A methionine in a loop of the target, an integrating conjugative element protein from Vibrio, lies against three ring-bearing side chains of the starting 94-residue minibinder. It belongs to a largely nonpolar site that also takes in strands and helices. All structures and binding effects described here are computed predictions, and none is an experimental measurement.

Target sequence: MKHFLTKSLLSGLVIMGVTIPAQASDPMLGMLPVHTPELSPGKVVRRSLNQVVSPPVFIVGDDPLSHRWLEAKRDYLVRIHAMGMVVNVRDKAGWHRLQRYGLPLYPVPGHDFAKAFELNHYPVLLEQHDIKQ

Starting binder sequence: PERKRRLLLDAIKKIIEFFKRFGDGFDRIIEELLELYFLVANKNKEKFKKDLKEFLKEAAKEGEDFFGYEKKNNVFYKPVFKHFLEWFARELEE

Backbone model:
């Protein structure tokens, strides 16, 4: 695996890079459920980060607060090219509800996020030096 | 089995998109993911299983060299990638 990169594979990247995004079905369904018990919906007080987050990242679940937040923030999140980490989502129905905002979302346990940013709650946006709701 | 193969292909595409959003610095992992993609697409199941196991082993050893990228904020892509690879490992057992 040390030399798993070959220059011959680079000639094939154009196909993958050009045509992939528009045809995606719901490929992340196999990665459900996702549970992060230490994170729950709630208030997040704005504060400075000790590191830069770029591109911007937001963290959500499938709860009513996350959905209201996404409705309010969707256009801004699109404009800044944010990507979303869904840290609590139970099933296909929950995942489909979150997909309706047209944002790039990835189901992932949020244990490392909670530790790294000392988080207890979502929704939250991490942008540059800011952590904010 | 055809449905499973389609899901694997679409999942690999989604993860490639994830790494591309971080910009440059992930060319090595994107190329490895493309190799896995073509093995799945060409129905080369035995080589796919072998190469995926080697890929998972290398990713588990991880370090700046595997990702070809060093940033202070690598807290996001490793968990996403790990969760994705764990799902792939489950699919191999099936």
């Amino acid at each position: 695996m040390k030399h798993f990169l070959t220059k011959s594979l680079l000639s094939g990247l154009v196909i993958m890079g050009v045509t992939i995004p528009a045809q995606a079905s719901d490929p992340m369904l196999g990665m459900l459920p996702v549970h992060t018990p230490e994170l729950s919906p709630g208030k997040v007080v704005r504060r400075s980060l000790n590191q830069v987050v770029s591109p911007p990242v937001f963290i959500v679940g499938d709860d009513p607060l996350s959905h209201r937040w996404l409705e309010a923030k969707r256009d801004y999140l699109v404009r800044i090219h944010a990507m979303g980490m869904v840290v609590n989502v139970r099933d296909k129905a929950g995942w489909h509800r979150l997909q309706r905002y047209g944002l790039p979302l990835y189901p992932v346990p949020g244990h490392d996020f909670a530790k790294a940013f000392e988080l207890n709650h979502y929704p939250v946006l991490l942008e540059q030096h800011d952590i904010k709701q | 089995p055809e449905r499973k193969r389609r899901l694997l292909l679409d999942a690999i595409k989604k993860i490639i998109e994830f790494f591309k959003r971080f910009g440059d610095g992930f060319d090595r992992i994107i190329e490895e993911l493309l190799e896995l993609y073509f093995l799945v697409a060409n129905k080369n199941k035995e080589k796919f299983k072998k190469d995926l196991k080697e890929f998972l082993k290398e990713a588990a050893k991880e370090g700046e060299d595997f990702f070809g990228y060093e940033k202070k904020n690598n807290v996001f892509y490793k968990p996403v990638f790990k969760h994705f690879l764990e799902w792939f490992a489950r699919e191999l057992e099936e």

That methionine is target M31, and its partners are H83, F84 and W87 on binder helix 4. Earlier in the same helix, F76 sits among target V53, V57, M85, F113, F117 and L126. Binder helix 1 places F18 against target M83, M85 and Y106. Every edit is made in the binder, and the starting design serves as the current lead until a variant outperforms it.

The first variant combines E to D at position 54 with F to S at position 84, and predicted affinity decreases sharply. No reliable bound arrangement emerges. Binder E54, on helix 3, has no lasting target contact, whereas F84 rests on target M31. A small polar serine plausibly leaves that methionine uncovered, although the two edits are not separated here.

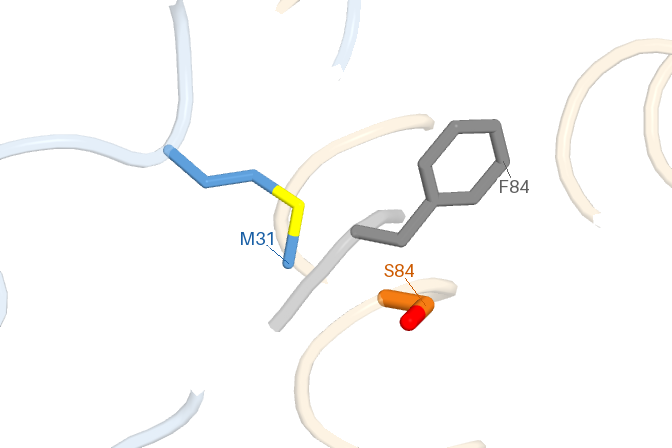
F to S at position 84 beside target M31, with the old side chain gray, the new one orange and the target blue. Only one of the repeated predictions is pictured each time, with dashes for its possible hydrogen bonds; the text goes by what most predictions agree on, which may be fewer bonds.

With E to L at position 54, predicted affinity is essentially unchanged. The binder shifts on the target, but neither glutamate nor leucine holds a steady contact. The charge at this position appears dispensable, and the edit is not kept.

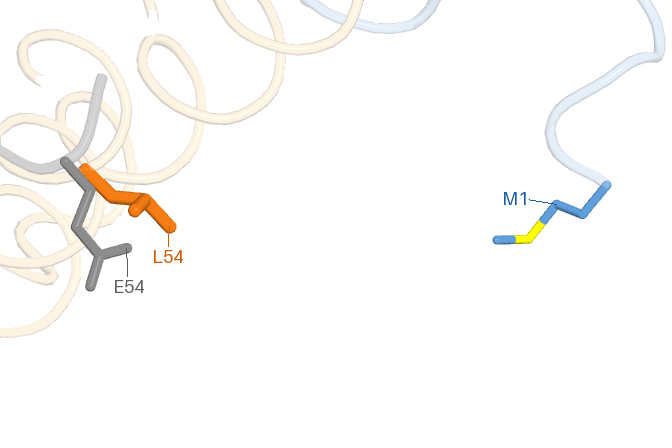
E to L at position 54, shown with target M1.

Pairing V to I at position 80 with H to V at position 83 gives a poorer predicted binder. Binder I80 still meets target M85 and V108, and binder V83 still meets target M31, V108 and P109. Valine's side chain, however, cannot replace the histidine's hydrogen bond to the target M31 backbone. The binder also moves, its F84 gaining target Y106 and its F18 losing target M85. Either the missing bond or the bulkier isoleucine could be responsible.

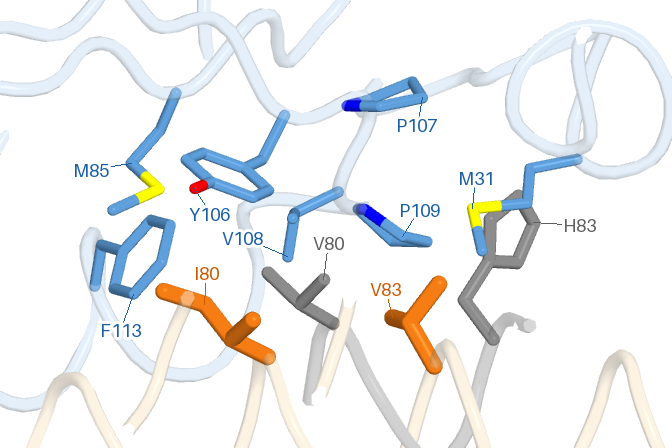
H to V at position 83 and V to I at position 80, with target residues including M31, M85, V108 and P109.

E to M at position 31, on helix 2, performs about as well as the current lead in silico. The methionine reaches target L9, where glutamate has no regular partner, while binder K14 loses target P27. The added nonpolar contact brings no evident net benefit, and the edit is dropped.

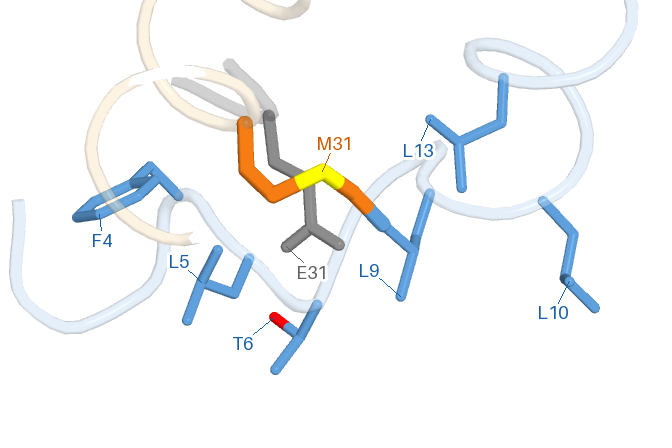
E to M at position 31 near target F4, L5, T6, L9, L10 and L13.

Changing I to V at position 16 leaves predicted binding much as it is. Neither side chain at this helix 1 position engages the target consistently, which may be why one carbon fewer matters little. Binder K14 again loses target P27, and the starting design remains the current lead.

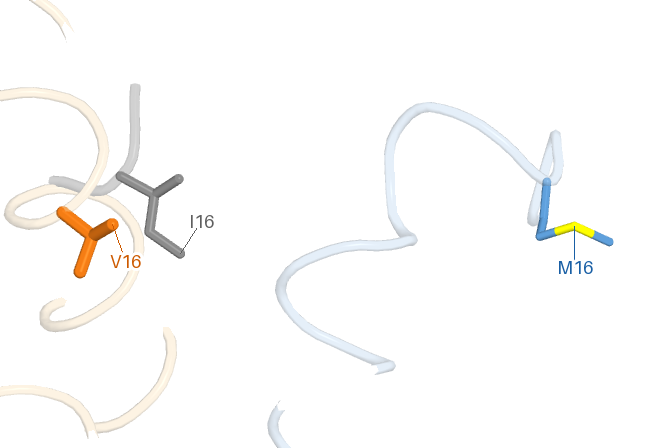
I to V at position 16, shown with target M16.

A variant with K to G at position 13 and K to P at position 20 is predicted to bind far more weakly. It has no dependable placement on the target. In the current lead, binder K13 lies against target I20 and binder K20 has no stable contact. Glycine removes a side chain and adds flexibility, and proline interrupts backbone hydrogen bonding, so damage to helix 1 is a likely explanation.

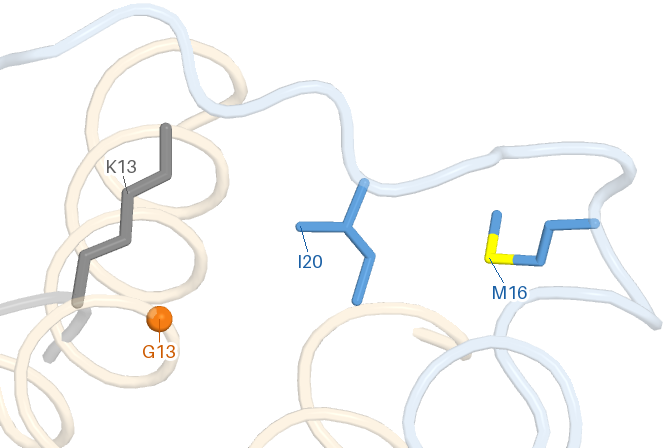
K to G at position 13 near target M16 and I20.

With H to Q at position 83, predicted affinity increases. Glutamine keeps the contacts with target M31, V108 and P109, but its hydrogen bond goes to the backbone of target P107 instead of M31. As the binder resettles, its L7, A11 and V80 gain target S25, P27 and Y106, respectively. Binder K14 and F18 lose target P27 and M85, and binder W87 gives up its hydrogen bond to the target G30 backbone. A flexible amide seems to suit this stretch of backbone better than histidine's ring, while offering a bond that valine cannot. This variant becomes the current lead, and Q83 is carried forward.

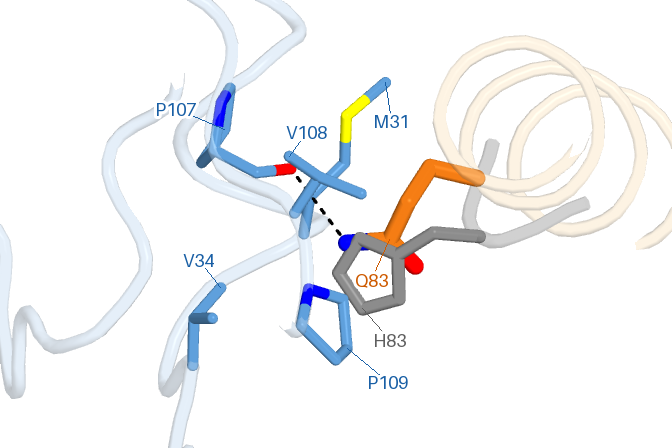
H to Q at position 83 among target M31, V34, P107, V108 and P109.

V to I at position 80 together with W to E at position 87 underperforms the current lead in silico by a wide margin. The complex cannot be modelled with confidence. Before the edits, binder V80 touches target M85, Y106 and V108, while binder W87 covers target P27, G30 and M31 and hydrogen-bonds to the P27 backbone. Glutamate offers neither the broad ring nor its hydrogen-bond donor, a probable cost, though isoleucine may contribute too.

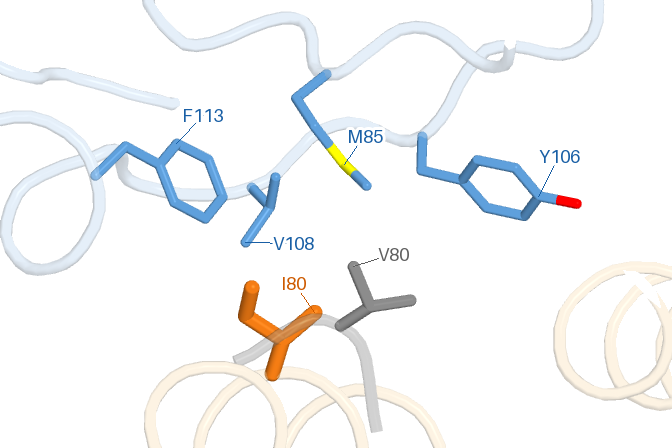
V to I at position 80, overlaid on the earlier design's pose, with target M85, Y106, V108 and F113.

Combining F to Y at position 84 with W to M at position 87 produces a much poorer predicted binder. Its position on the target is unresolved. In the current lead, binder F84 contacts target M28 and M31, sharing the latter with binder W87. Tyrosine may bring a hydroxyl into nonpolar surroundings, and methionine lacks tryptophan's flat face and ring NH, but their separate effects are unknown.

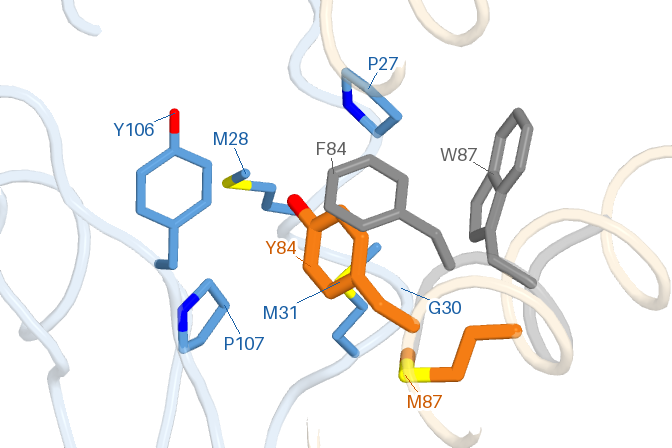
F to Y at position 84 and W to M at position 87, overlaid on the earlier design's pose, with target residues including P27, M28, G30 and M31.

Predicted affinity decreases steeply with F to L at position 18 and F to N at position 84. No convincing complex forms in the prediction. The edits remove two binder rings at once, one from target M83 and Y106 and the other from target M28 and M31, probably loosening the hold of both helices.

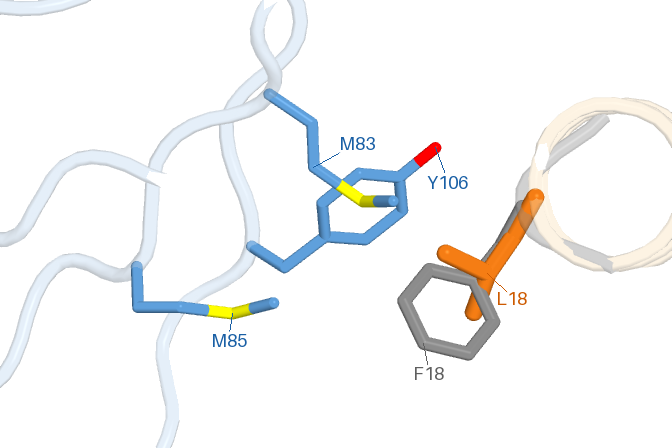
F to L at position 18, overlaid on the earlier design's pose, with target M83, M85 and Y106.

K to Y at position 14 with F to M at position 76 is predicted to bind more weakly. Binder K14 touches only target M28, whereas tyrosine adds target P27 and Y106 and a hydrogen bond to the target L105 backbone. Binder M76 keeps target V53, V57, F113 and F117 but loses M85. Elsewhere, binder Q83 gains a bond to the target M31 backbone, and binder F84 and W87 lose contact with target M28 and the packing against target P27, respectively. The thinner packing along helix 4 may outweigh the additions.

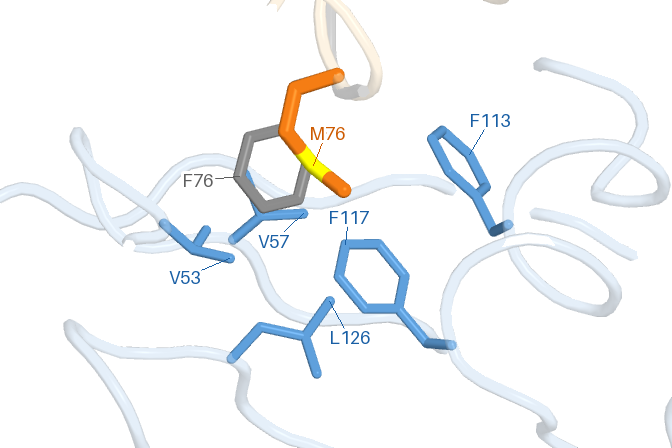
F to M at position 76, with the old binder overlaid on the new pose, among target V53, V57, F113, F117 and L126.

On its own, F to L at position 18 decreases predicted affinity greatly. Leucine retains target Y106 but no longer reaches target M83, and binder L7 and W87 both lose their packing against target P27. This single edit shows that being nonpolar is not enough here. The larger, flat ring appears necessary to span the methionine and tyrosine on the target's strands.

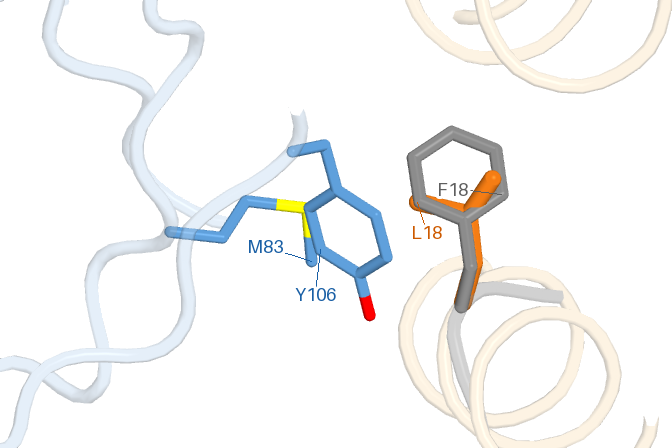
F to L at position 18, with the old binder overlaid on the new pose, beside target M83 and Y106.

The variant carrying F to K at position 18 and F to L at position 76 underperforms heavily in silico. It yields no trustworthy pose, so only the old contacts can be read. Lysine puts a charge where the ring meets target M83 and Y106, and leucine offers less surface to the pocket around target V57, M85, F113 and F117. Both changes may hurt.

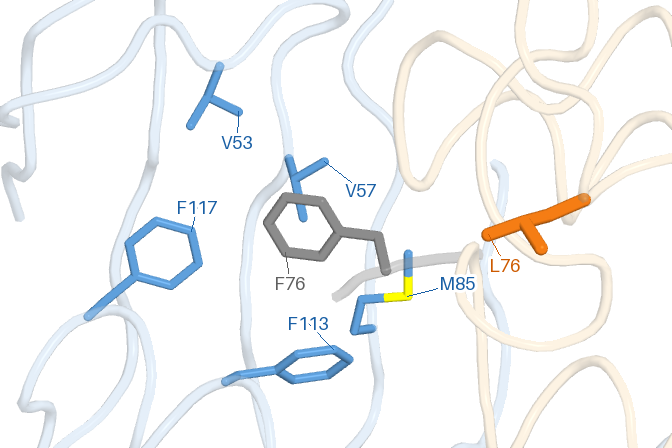
F to L at position 76, overlaid on the earlier design's pose, with target V53, V57, M85, F113 and F117.

When R to A at position 21 accompanies F to Y at position 76, the design is predicted to bind much more weakly. Alanine keeps target M83 but loses the arginine's contact with target P104 and its hydrogen bond to the target H81 backbone. Tyrosine retains target V53 and F117 while losing V57, M85 and F113. The binder shifts, its V75 leaving target D112 and A116 and its L7 leaving target S25. The nonpolar pocket may accommodate a hydroxyl poorly, though the loss of arginine could matter as well.

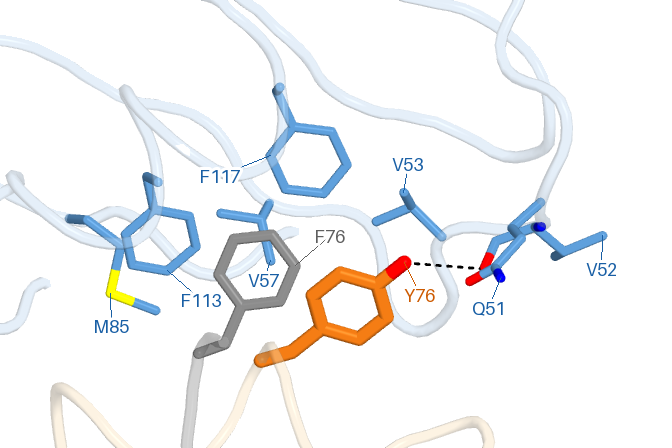
F to Y at position 76, with target residues including V53, V57, M85, F113 and F117.

G to K at position 68 plus V to L at position 75, both in a binder loop, makes a far poorer predicted binder. Position 68 has no sustained target contact before or after. Binder L75 keeps target D112, A116 and F117 but loses F113. Meanwhile, binder L34 gains target L13, and binder W87 no longer lies against target P27. These modest changes do not readily explain so large an effect; the loop may need glycine's conformational freedom.

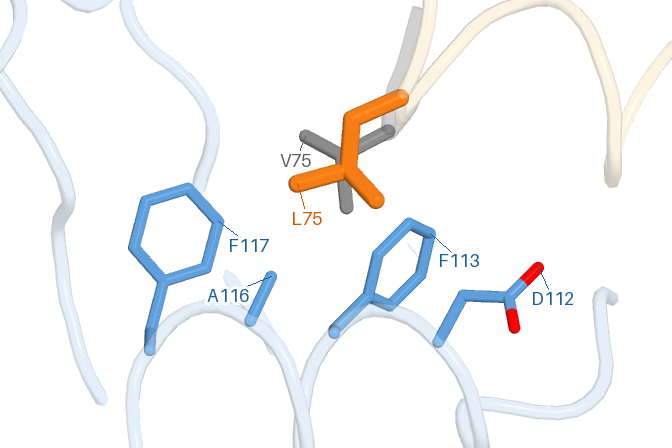
V to L at position 75, with the old binder overlaid on the new pose, beside target D112, F113, A116 and F117.

After L to I at position 7 and A to K at position 11, predicted affinity decreases markedly. The binder finds no well-defined seat. In the current lead, its L7 lies along target S25, D26 and P27, and its A11 also meets that proline. A long, charged lysine may not fit so close an approach, and isoleucine's branching may alter the fit further.

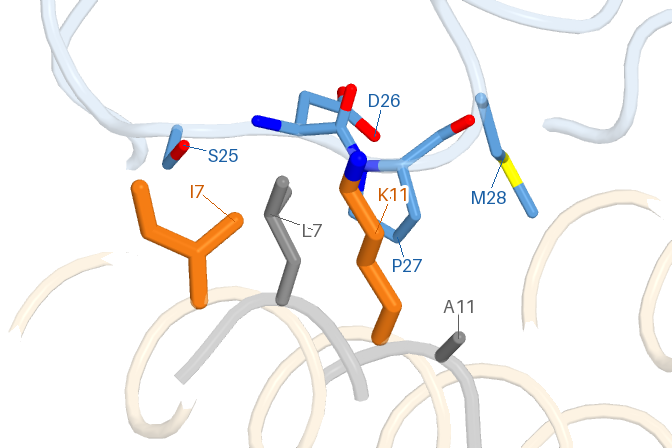
L to I at position 7 and A to K at position 11, overlaid on the earlier design's pose, with target S25, D26, P27 and M28.

A variant with I to L at position 12 and K to V at position 72 is predicted to bind more tightly. Position 12, on helix 1, has no persistent target contact with either residue. In the loop, binder K72 only grazes target Q51, and valine has no steady partner. Binder F76 loses target V53, so the contacts do not explain the gain. Better packing or helix stability within the binder is possible, but neither edit can be credited alone. Both join Q83 in the current lead.

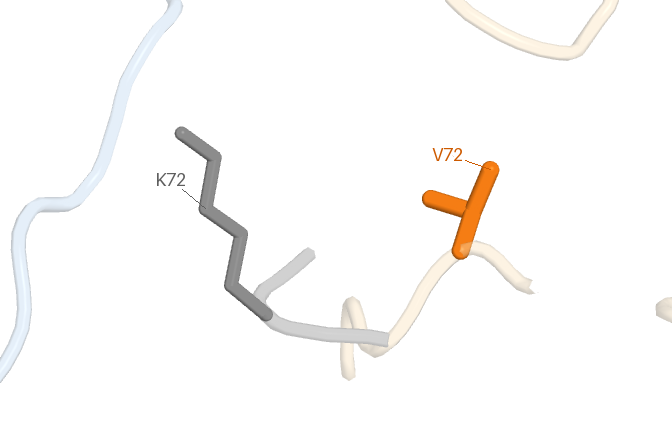
K to V at position 72, with the old binder overlaid on the new pose and no target residue near enough to draw.

A to G at position 11 with E to M at position 35 strongly underperforms the current lead in silico. Alanine rests against target P27, which glycine scarcely reaches. On helix 2, binder M35 gains target L10 in place of glutamate's faint contact with target H3. Losing the alanine methyl group, along with its support for the helix, may cost more than the new contact returns, although the methionine could itself be unfavorable.

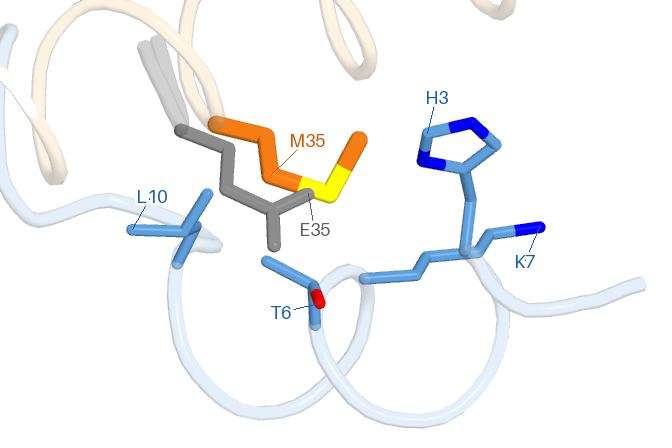
E to M at position 35 near target H3, T6, K7 and L10.

With L to M at position 7 and V to L at position 75, predicted affinity decreases. Binder M7 only brushes target S25 and P27, where leucine sits firmly. Binder L75 keeps all four of valine's partners, target D112, F113, A116 and F117. Binder F76 regains target V53, binder P79 trades target D112 for V108, and binder F84 loses target Y106. Looser contact at position 7 is a plausible cause, but the larger residue at 75 may also disturb helix 4. Neither edit is kept.

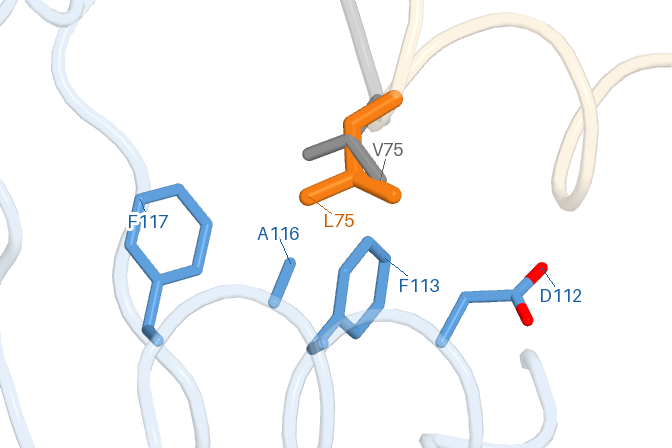
V to L at position 75 beside target D112, F113, A116 and F117.

The best design overall carries I to L at position 12, K to V at position 72 and H to Q at position 83. It is a far better predicted binder than the starting design, and its interface is modelled with confidence.

Final binder sequence: PERKRRLLLDALKKIIEFFKRFGDGFDRIIEELLELYFLVANKNKEKFKKDLKEFLKEAAKEGEDFFGYEKVNNVFYKPVFKQFLEWFARELEE

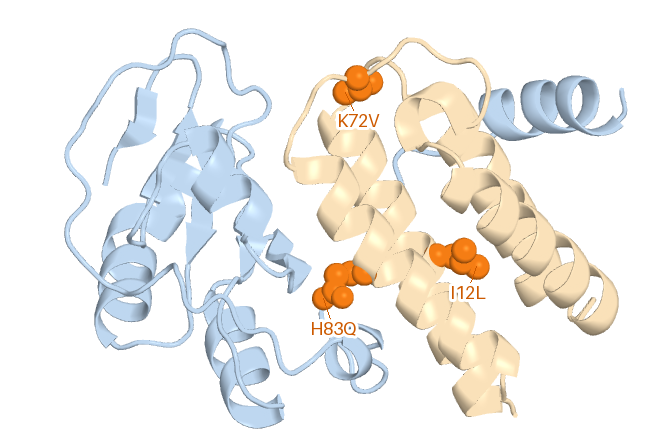
The whole final complex, with the target pale blue, the binder pale orange and the side chains that differ from the start as orange spheres.

The predictions favor a binder that covers this methionine-rich site with aromatic side chains from two helices. The clearest case is binder F18, which spans target M83 and Y106 and for which leucine is a poor substitute. Paired edits also support keeping binder F76 among target V57, M85, F113 and F117, binder F84 on target M28, M31 and Y106, and binder W87 over target P27, G30 and M31. At position 83, the favored residue is glutamine, which combines packing with a hydrogen bond to the target P107 backbone.

Around these positions, and with less certainty, the predictions favor leucine at 7 and alanine at 11 against target P27, and compact valines at 75 and 80. Leucine at 12 and valine at 72 are favored as a pair, despite having no steady target contact. New nonpolar contacts from helix 2 bring no predicted gain in the variants that make them. The changes to avoid, as far as these predictions go, are shrinking the interface rings or making them polar, putting glycine or proline into helix 1, and crowding the binder's close approach to target P27.